The target was single-stranded DNA-binding protein from Acinetobacter.

Target sequence: MANLNRVTVMGVLGRDPETKQFPNGGSITTFSVATSEHWKDKTTGERKQATEWHRITTNNRLAEIASKYLKKGGKVYIEGSLRTRKWKDQSGSDREVTEIKADELQLL

Starting minibinder: GESDFEPFEEFLEEMSDEELLPMLKVRYRILERLARELREAMRELGESSDPKTARELRRRIQELARWARQVRIKIRMILEELRRQRRERD

Structure prediction before any mutation:
Amino acid sequence: MANLNRVTVMGVLGRDPETKQFPNGGSITTFSVATSEHWKDKTTGERKQATEWHRITTNNRLAEIASKYLKKGGKVYIEGSLRTRKWKDQSGSDREVTEIKADELQLL
Amino acid sequence: GESDFEPFEEFLEEMSDEELLPMLKVRYRILERLARELREAMRELGESSDPKTARELRRRIQELARWARQVRIKIRMILEELRRQRRERD
């Protein structure tokens, strides 16, 4: 059976991106993007909002573009795929993070 | 910066035709979403009897309209860059 792993997010950076250069070429730039949802609570009538933070990784050319053009408060459009990294921390606890590996980035 | 378009202009100059075309599609989708949000906010304003809620909705309407204007400006910039690149190929 065919598989699909695709995600699109559009939102605002909370901080400047961070870039890492690798010794024999290549680079990775990471940043977080906020998306927000607003609604009216059906039970209480109060207006509510929720913000979700998405961790974005970019490689090579996209990493260079992200590093050059994205800043705290900037708006960005991202397409990519979900990836989960798992490890044990120093206390022995299982840790995991889900990130978006971007294959398209548009400065908004 | 009052002119926030200089970084966007520089970004566009690094893009190819194949990259610029999807950017137009995304902007038209954003405009469509903003139009829907604007209609909903205006409907809610017309139904509101609470002055505090009405002020919040008017503020949101103004922000949505401002964002839509900026998106339209960026669409023009993308179109201009596409035309510039076409002339250079000819």

Every structure and every effect on binding described here was computed, not measured in an experiment.

The first step was Glu44→Asn in the binder's second helix, where the glutamate formed a salt bridge with target Arg47. Judged against the baseline, at this point the starting design, it diminished predicted binding and was dropped. The variant had no reliable pose. Asparagine is uncharged, so losing the attraction to Arg47 was a plausible cause.

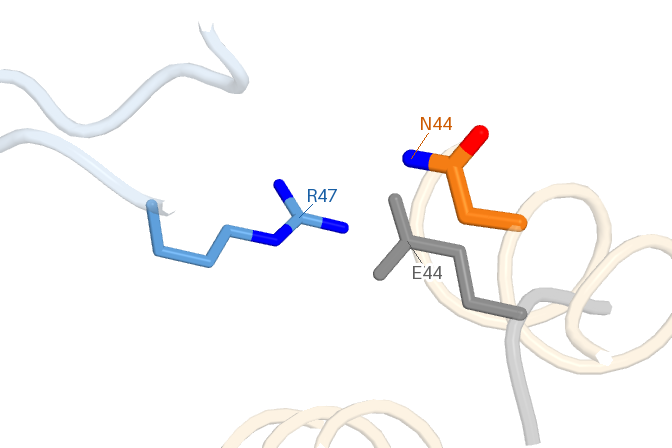
Glu44→Asn beside target Arg47, with the old side chain in gray, the new one in orange and target residues in blue. Only one of the repeated predictions is pictured each time, with dashes for its possible hydrogen bonds; the text goes by what most predictions agree on, which may be fewer bonds.

Next came Glu14→Asp + Glu44→Ala. Besides Glu44's salt bridge, this involved Glu14 in the first helix, which paired with target Lys68, hydrogen-bonded to and packed against target Tyr69, and made a backbone hydrogen bond with target Arg61. In the modelled complex, the variant bound less favorably than the baseline. Its placement was uncertain. Alanine again removed the charge at position 44, but either mutation could have been responsible.

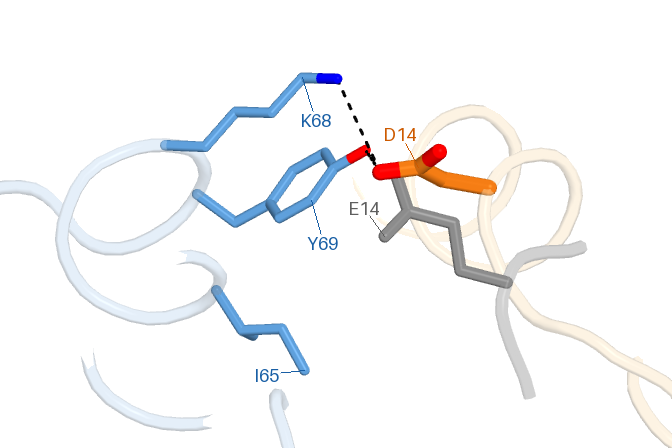
Glu14→Asp with target Ile65, Lys68 and Tyr69.

Phe8→Tyr + Glu14→Asp combined the same shortening of Glu14 with a hydroxyl on Phe8, a first-helix residue resting on target Leu107. The prediction classed the pair as affinity-reducing. Both new residues kept their predecessors' contacts. Elsewhere, binder Arg27 lost its hydrogen bond to target Gln106, while binder Met15, Arg29 and Ile30 gained contacts. Those mixed changes offered no clear explanation.

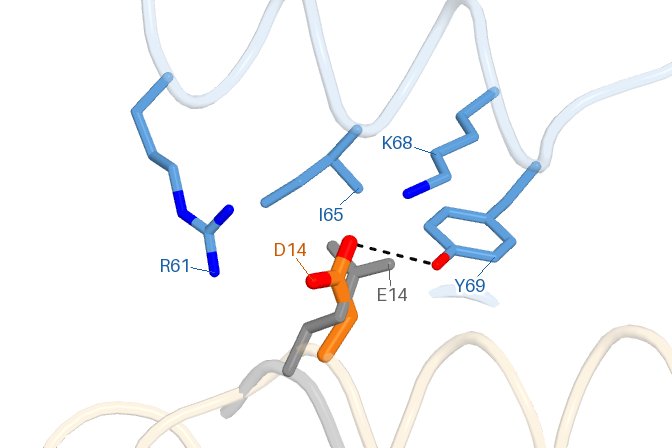
Glu14→Asp with target Arg61, Ile65, Lys68 and Tyr69.

Phe11→Trp + Glu44→Asp changed the Arg47 partner along with a first-helix ring that lay against target Ile65, Tyr69, Gln106 and Leu107. Set against this variant, the baseline was expected to remain the better binder. No dependable pose emerged. Tryptophan may have been too bulky for that patch, though it was not tested alone.

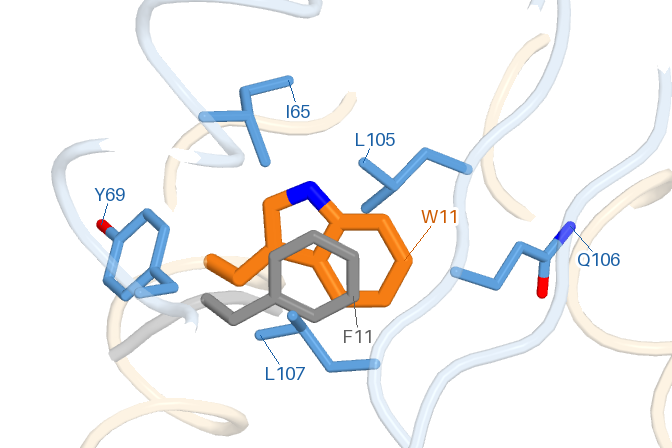
Phe11→Trp among target Ile65, Tyr69, Leu105, Gln106 and Leu107.

Phe8→Val replaced only the ring that rested on target Leu107. Relative to the baseline, it sharply diminished predicted binding. The complex could not be modelled with confidence. Valine is shorter and, being branched near the backbone, less suited to a helix, so it may have fallen short of Leu107 or unsettled the binder itself.

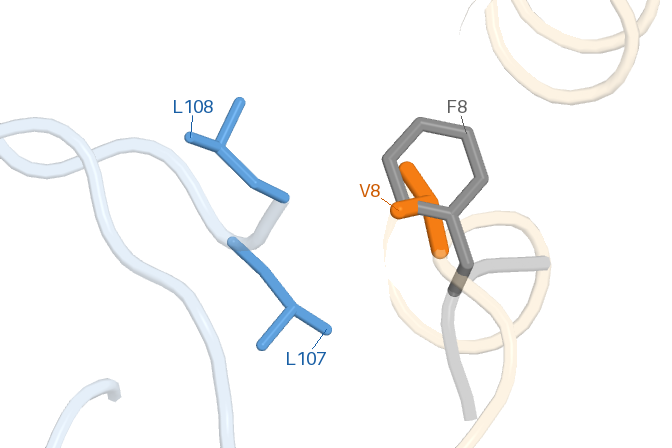
Phe8→Val laid onto the earlier design's pose, with target Leu107 and Leu108.

Val26→Asn altered a second-helix residue that packed against target Tyr77 and Gln106. This variant was computed to bind less favorably than the baseline. Asn26 still touched Tyr77 and now hydrogen-bonded to Gln106, but binder Arg27 lost its own bond to that glutamine. The mutation apparently traded one hydrogen bond for another while giving up a nonpolar surface.

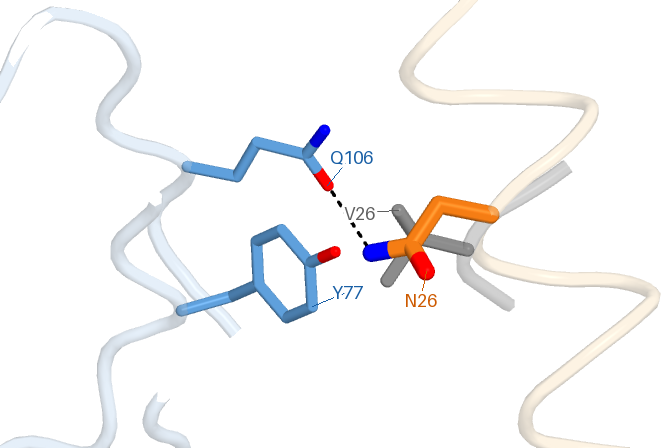
Val26→Asn with target Tyr77 and Gln106.

Glu14→Ile + Glu44→Asp changed the residues that paired with target Lys68 and Arg47, respectively. The pair was predicted to be roughly affinity-neutral, and the baseline stayed. Asp44 preserved the salt bridge. Ile14 gave up Lys68 and Tyr69, kept the backbone bond with Arg61 and packed on target Ile65, so nonpolar contact may have compensated for the lost polar ones.

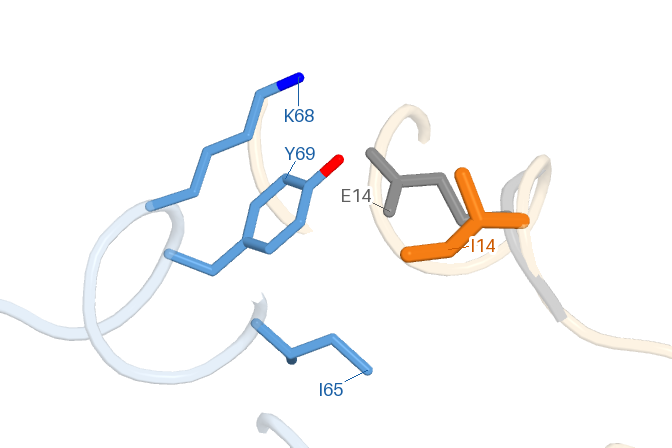
Glu14→Ile with target Ile65, Lys68 and Tyr69.

Glu14→Lys + Arg33→Leu reversed the charge facing target Lys68 and replaced a second-helix arginine that had no persistent target contact. The baseline was predicted to outperform this variant. The pose was too uncertain to interpret. Repulsion between Lys14 and the target's Lys68 and Arg61 would make chemical sense, but a contribution from Leu33 could not be excluded.

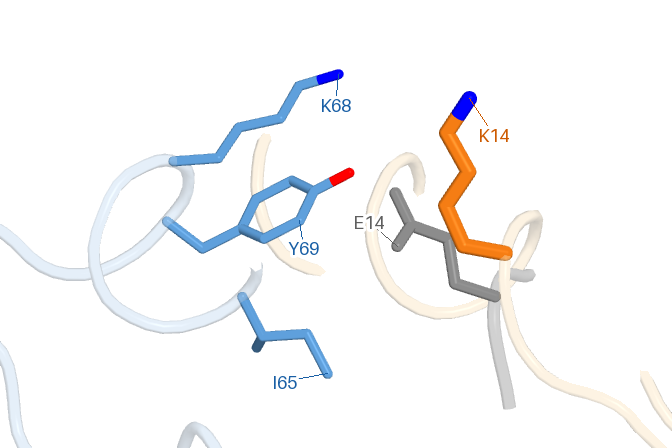
Glu14→Lys with target Ile65, Lys68 and Tyr69.

Lys74→Gln was in the third helix, where the lysine packed against target Leu108 and hydrogen-bonded to its backbone. Judged against the baseline, it improved predicted binding, and the variant became the new baseline. Gln74 only grazed Leu108, so the contacts did not explain the gain. Perhaps a neutral side chain was easier to accommodate beside that leucine than a charged one.

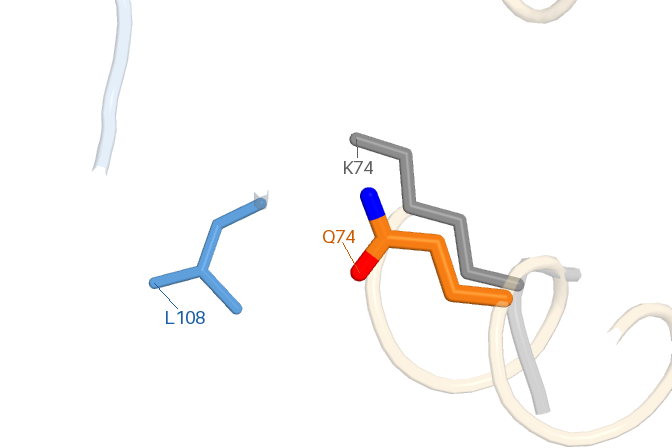
Lys74→Gln beside target Leu108.

Pro7→Arg replaced a first-helix proline that just brushed target Tyr69 and Leu107. In the modelled complex, the variant bound more favorably than the baseline, so Arg7 was carried forward too. It packed against both residues and hydrogen-bonded to the backbone of target Lys68. It also sat near the like-charged target Lys71, but binder Asp4 gained a salt bridge to that lysine. Longer reach probably helped, and removing proline may have steadied the helix.

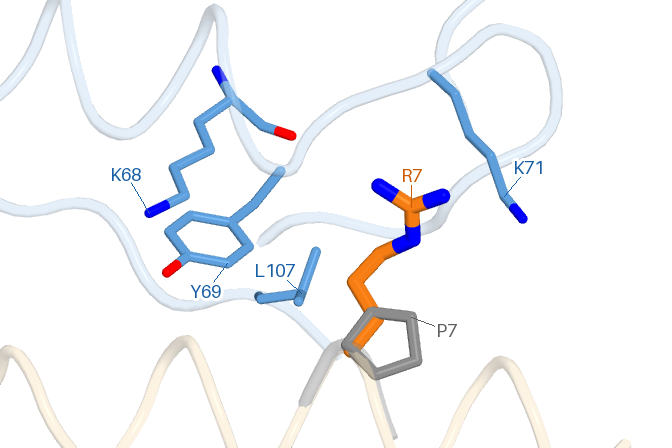
Pro7→Arg with target Lys68, Tyr69, Lys71 and Leu107.

Phe11→Met + Pro22→Arg changed the ring on the target's Ile65, Tyr69, Gln106 and Leu107 patch, plus a second-helix proline in faint contact with target Glu104 and Gln106. The pair was predicted to be affinity-enhancing, and both mutations joined the baseline. Met11 kept Tyr69 and Leu107, while Arg22 packed against Glu104 and formed a salt bridge with it.

Nearby, binder Met15 reached target Ile65, binder Val26 reached Glu104, and binder Arg29 paired with target Glu79, although binder Phe8 and Glu10 lost contacts. Better charge matching and a more flexible side chain at position 11 could both have helped, and their effects were not separated.

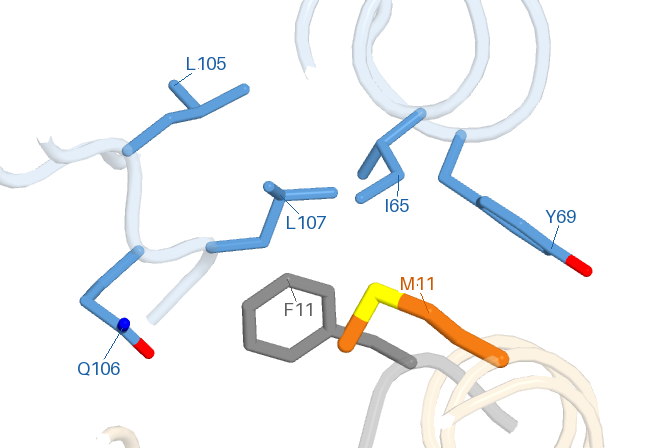
Phe11→Met among target Ile65, Tyr69, Leu105, Gln106 and Leu107.

Ser16→Asn + Thr53→Asp involved a loop serine with no regular target contact and a third-helix threonine that skimmed target Arg47. This variant was expected to roughly match the baseline, and it was not kept. Asn16 made no lasting contact, while Asp53 formed a salt bridge with Arg47. Binder Glu44, which no longer held that arginine in the baseline, paired with it again, and binder Arg7 lost Tyr69. With binder Glu56 already engaging Arg47 in the baseline, more acidic partners may have added little.

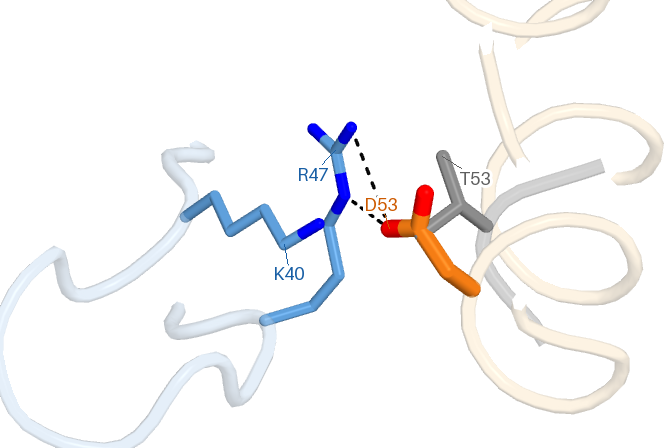
Thr53→Asp with target Lys40 and Arg47.

Arg7→Lys revisited a residue that by then packed on target Tyr69 and lay close to target Lys71. Against the baseline, it made essentially no difference to predicted binding, so arginine stayed. Lys7 kept the Tyr69 contact without the close approach to Lys71. This suggested that a long side chain mattered more here than arginine's particular head group.

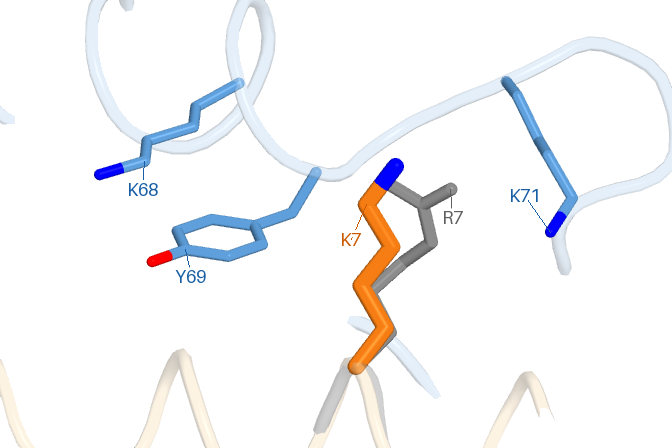
Arg7→Lys with target Lys68, Tyr69 and Lys71.

Glu19→Ala + Thr53→Asp changed the second-helix glutamate that formed a salt bridge with target Arg61, together with the threonine near target Arg47. The variant was modelled as binding far less favorably than the baseline. Ala19 lost touch with the target, and binder Val26 lost Glu104. Asp53 paired with both target Lys40 and Arg47, and more contacts appeared around it. Since Asp53 had been tolerated alongside Asn16, losing Glu19 was the likelier cause.

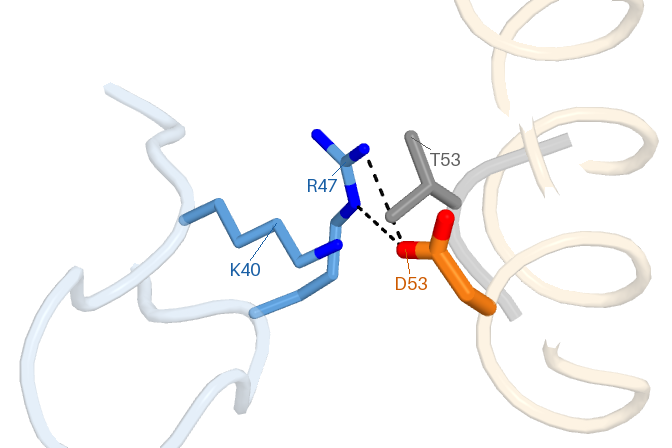
Thr53→Asp with target Lys40 and Arg47.

Glu14→Asp + Ile73→Val shortened the residue contacting target Arg61, Lys68 and Tyr69, and trimmed a third-helix isoleucine with no sustained target contact. The prediction came out about affinity-neutral, leaving the baseline in place. Asp14 reproduced the glutamate's contacts and Val73 stayed off the target, though binder Arg7 slipped off Tyr69. Both conservative swaps seemed to preserve what mattered.

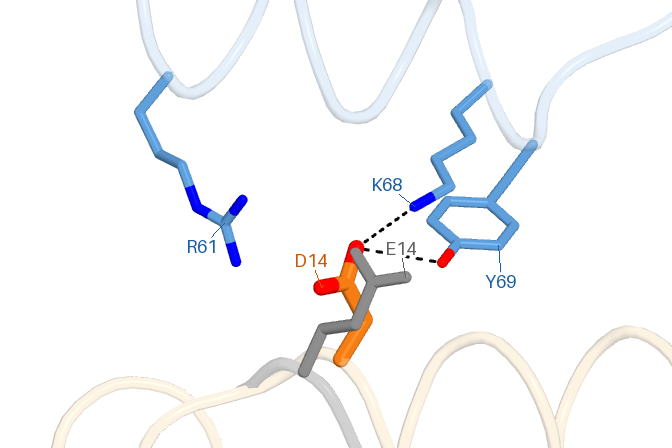
Glu14→Asp with target Arg61, Lys68 and Tyr69.

Arg22→Tyr + Glu56→Asp altered two residues that each packed against and formed a salt bridge with a target partner, Glu104 and Arg47 respectively. The baseline was expected to be the far better binder. Tyr22 still packed on Glu104 and hydrogen-bonded to target Glu79, but had no charge to offer. Asp56 no longer held Arg47, although binder Glu44 took it up, and binder Arg7 and Val26 each lost a contact. Either broken salt bridge, or both, could have driven the drop.

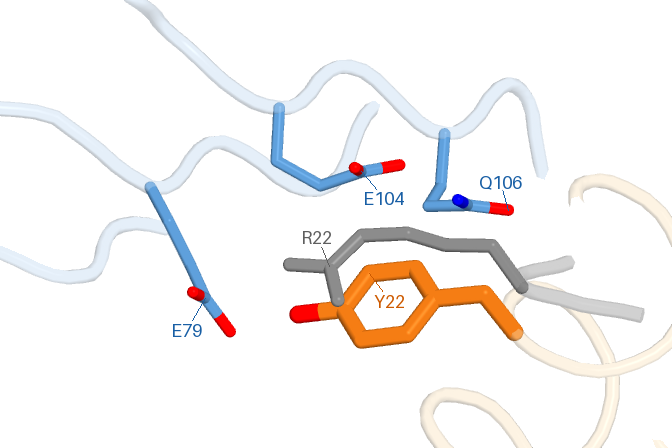
Arg22→Tyr with target Glu79, Glu104 and Gln106.

Met15→Tyr + Glu19→Gly changed the loop methionine lying on target Ile65 and the glutamate paired with target Arg61. Compared with the baseline, the pair greatly diminished predicted binding. Tyr15 kept Ile65 and added a hydrogen bond to the backbone of target Leu105, but Gly19 made no stable contact. Binder Glu14 picked up Arg61, while binder Val26, Ile30 and Trp67 all lost some packing. This again pointed to Glu19, though glycine's tendency to loosen helices or tyrosine's bulk may have contributed.

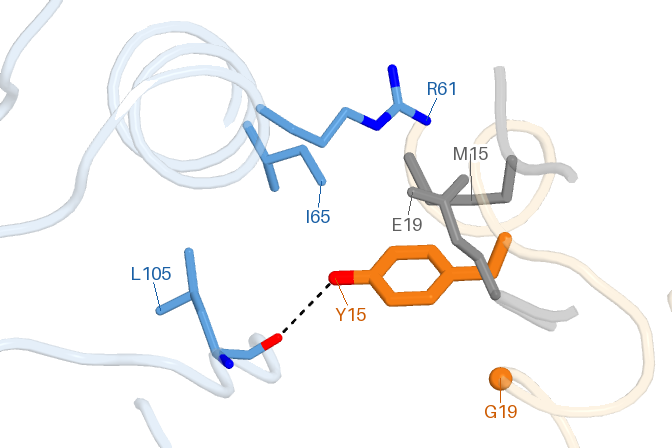
Met15→Tyr + Glu19→Gly with target Arg61, Ile65 and Leu105.

Glu14→Asp was then tried alone, at the position contacting target Arg61, Lys68 and Tyr69. In the modelled complex, it bound about as favorably as the baseline and was not adopted. Asp14 kept those contacts, while binder Arg7 again lost Tyr69. That tolerance hinted that Ala44 and Tyr8 had caused the earlier setbacks involving Asp14, although those arose on a different baseline.

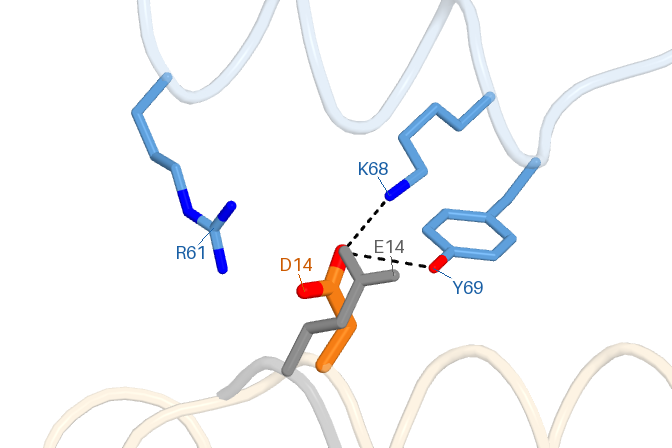
Glu14→Asp with target Arg61, Lys68 and Tyr69.

The best design overall carried Pro7→Arg + Phe11→Met + Pro22→Arg + Lys74→Gln. It was predicted to bind far better than the starting design, with a confidently modelled interface.

Final sequence: GESDFERFEEMLEEMSDEELLRMLKVRYRILERLARELREAMRELGESSDPKTARELRRRIQELARWARQVRIQIRMILEELRRQRRERD

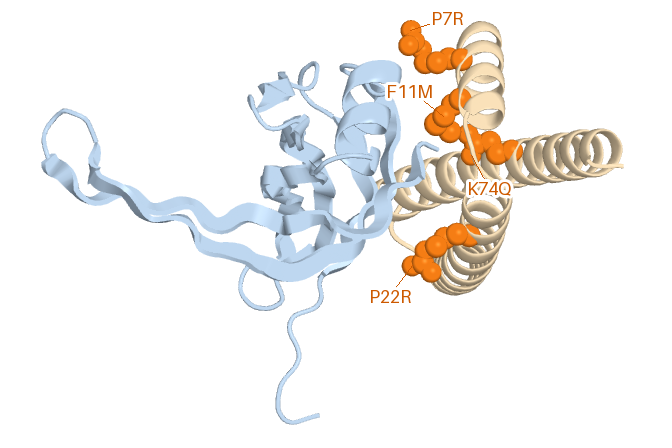
The whole final complex, with the target in pale blue, the binder in pale orange and the side chains that differ from the start as orange spheres.

For this target, the predictions favored nonpolar packing flanked by matched charges. Binder Met11 and Met15 covered target Tyr69, Leu107 and Ile65, with a long side chain, arginine or lysine, at position 7. Binder Met23, Val26, Ile30 and Trp67 covered the surface around target Tyr77, Gln106 and Leu108, supported by hydrogen bonds from binder Arg27 and Gln70. Neutral glutamine was preferred to lysine at position 74.

Among the charges, the predictions most consistently favored keeping binder Glu19 opposite target Arg61. They also supported binder Arg22 opposite target Glu104 and binder Glu56 opposite target Arg47, though all three were only changed in pairs. Binder Asp4 and Arg29 added salt bridges to target Lys71 and Glu79. Position 14 accepted either acid and, in one pair, isoleucine.

The predictions argued against valine at position 8, asparagine at 26 and, at least in the starting design, a neutral residue at 44. Less certainly, they disfavored tryptophan at 11 and lysine at 14. Extra contacts around target Arg47 brought no predicted gain and did not make up for salt bridges lost elsewhere.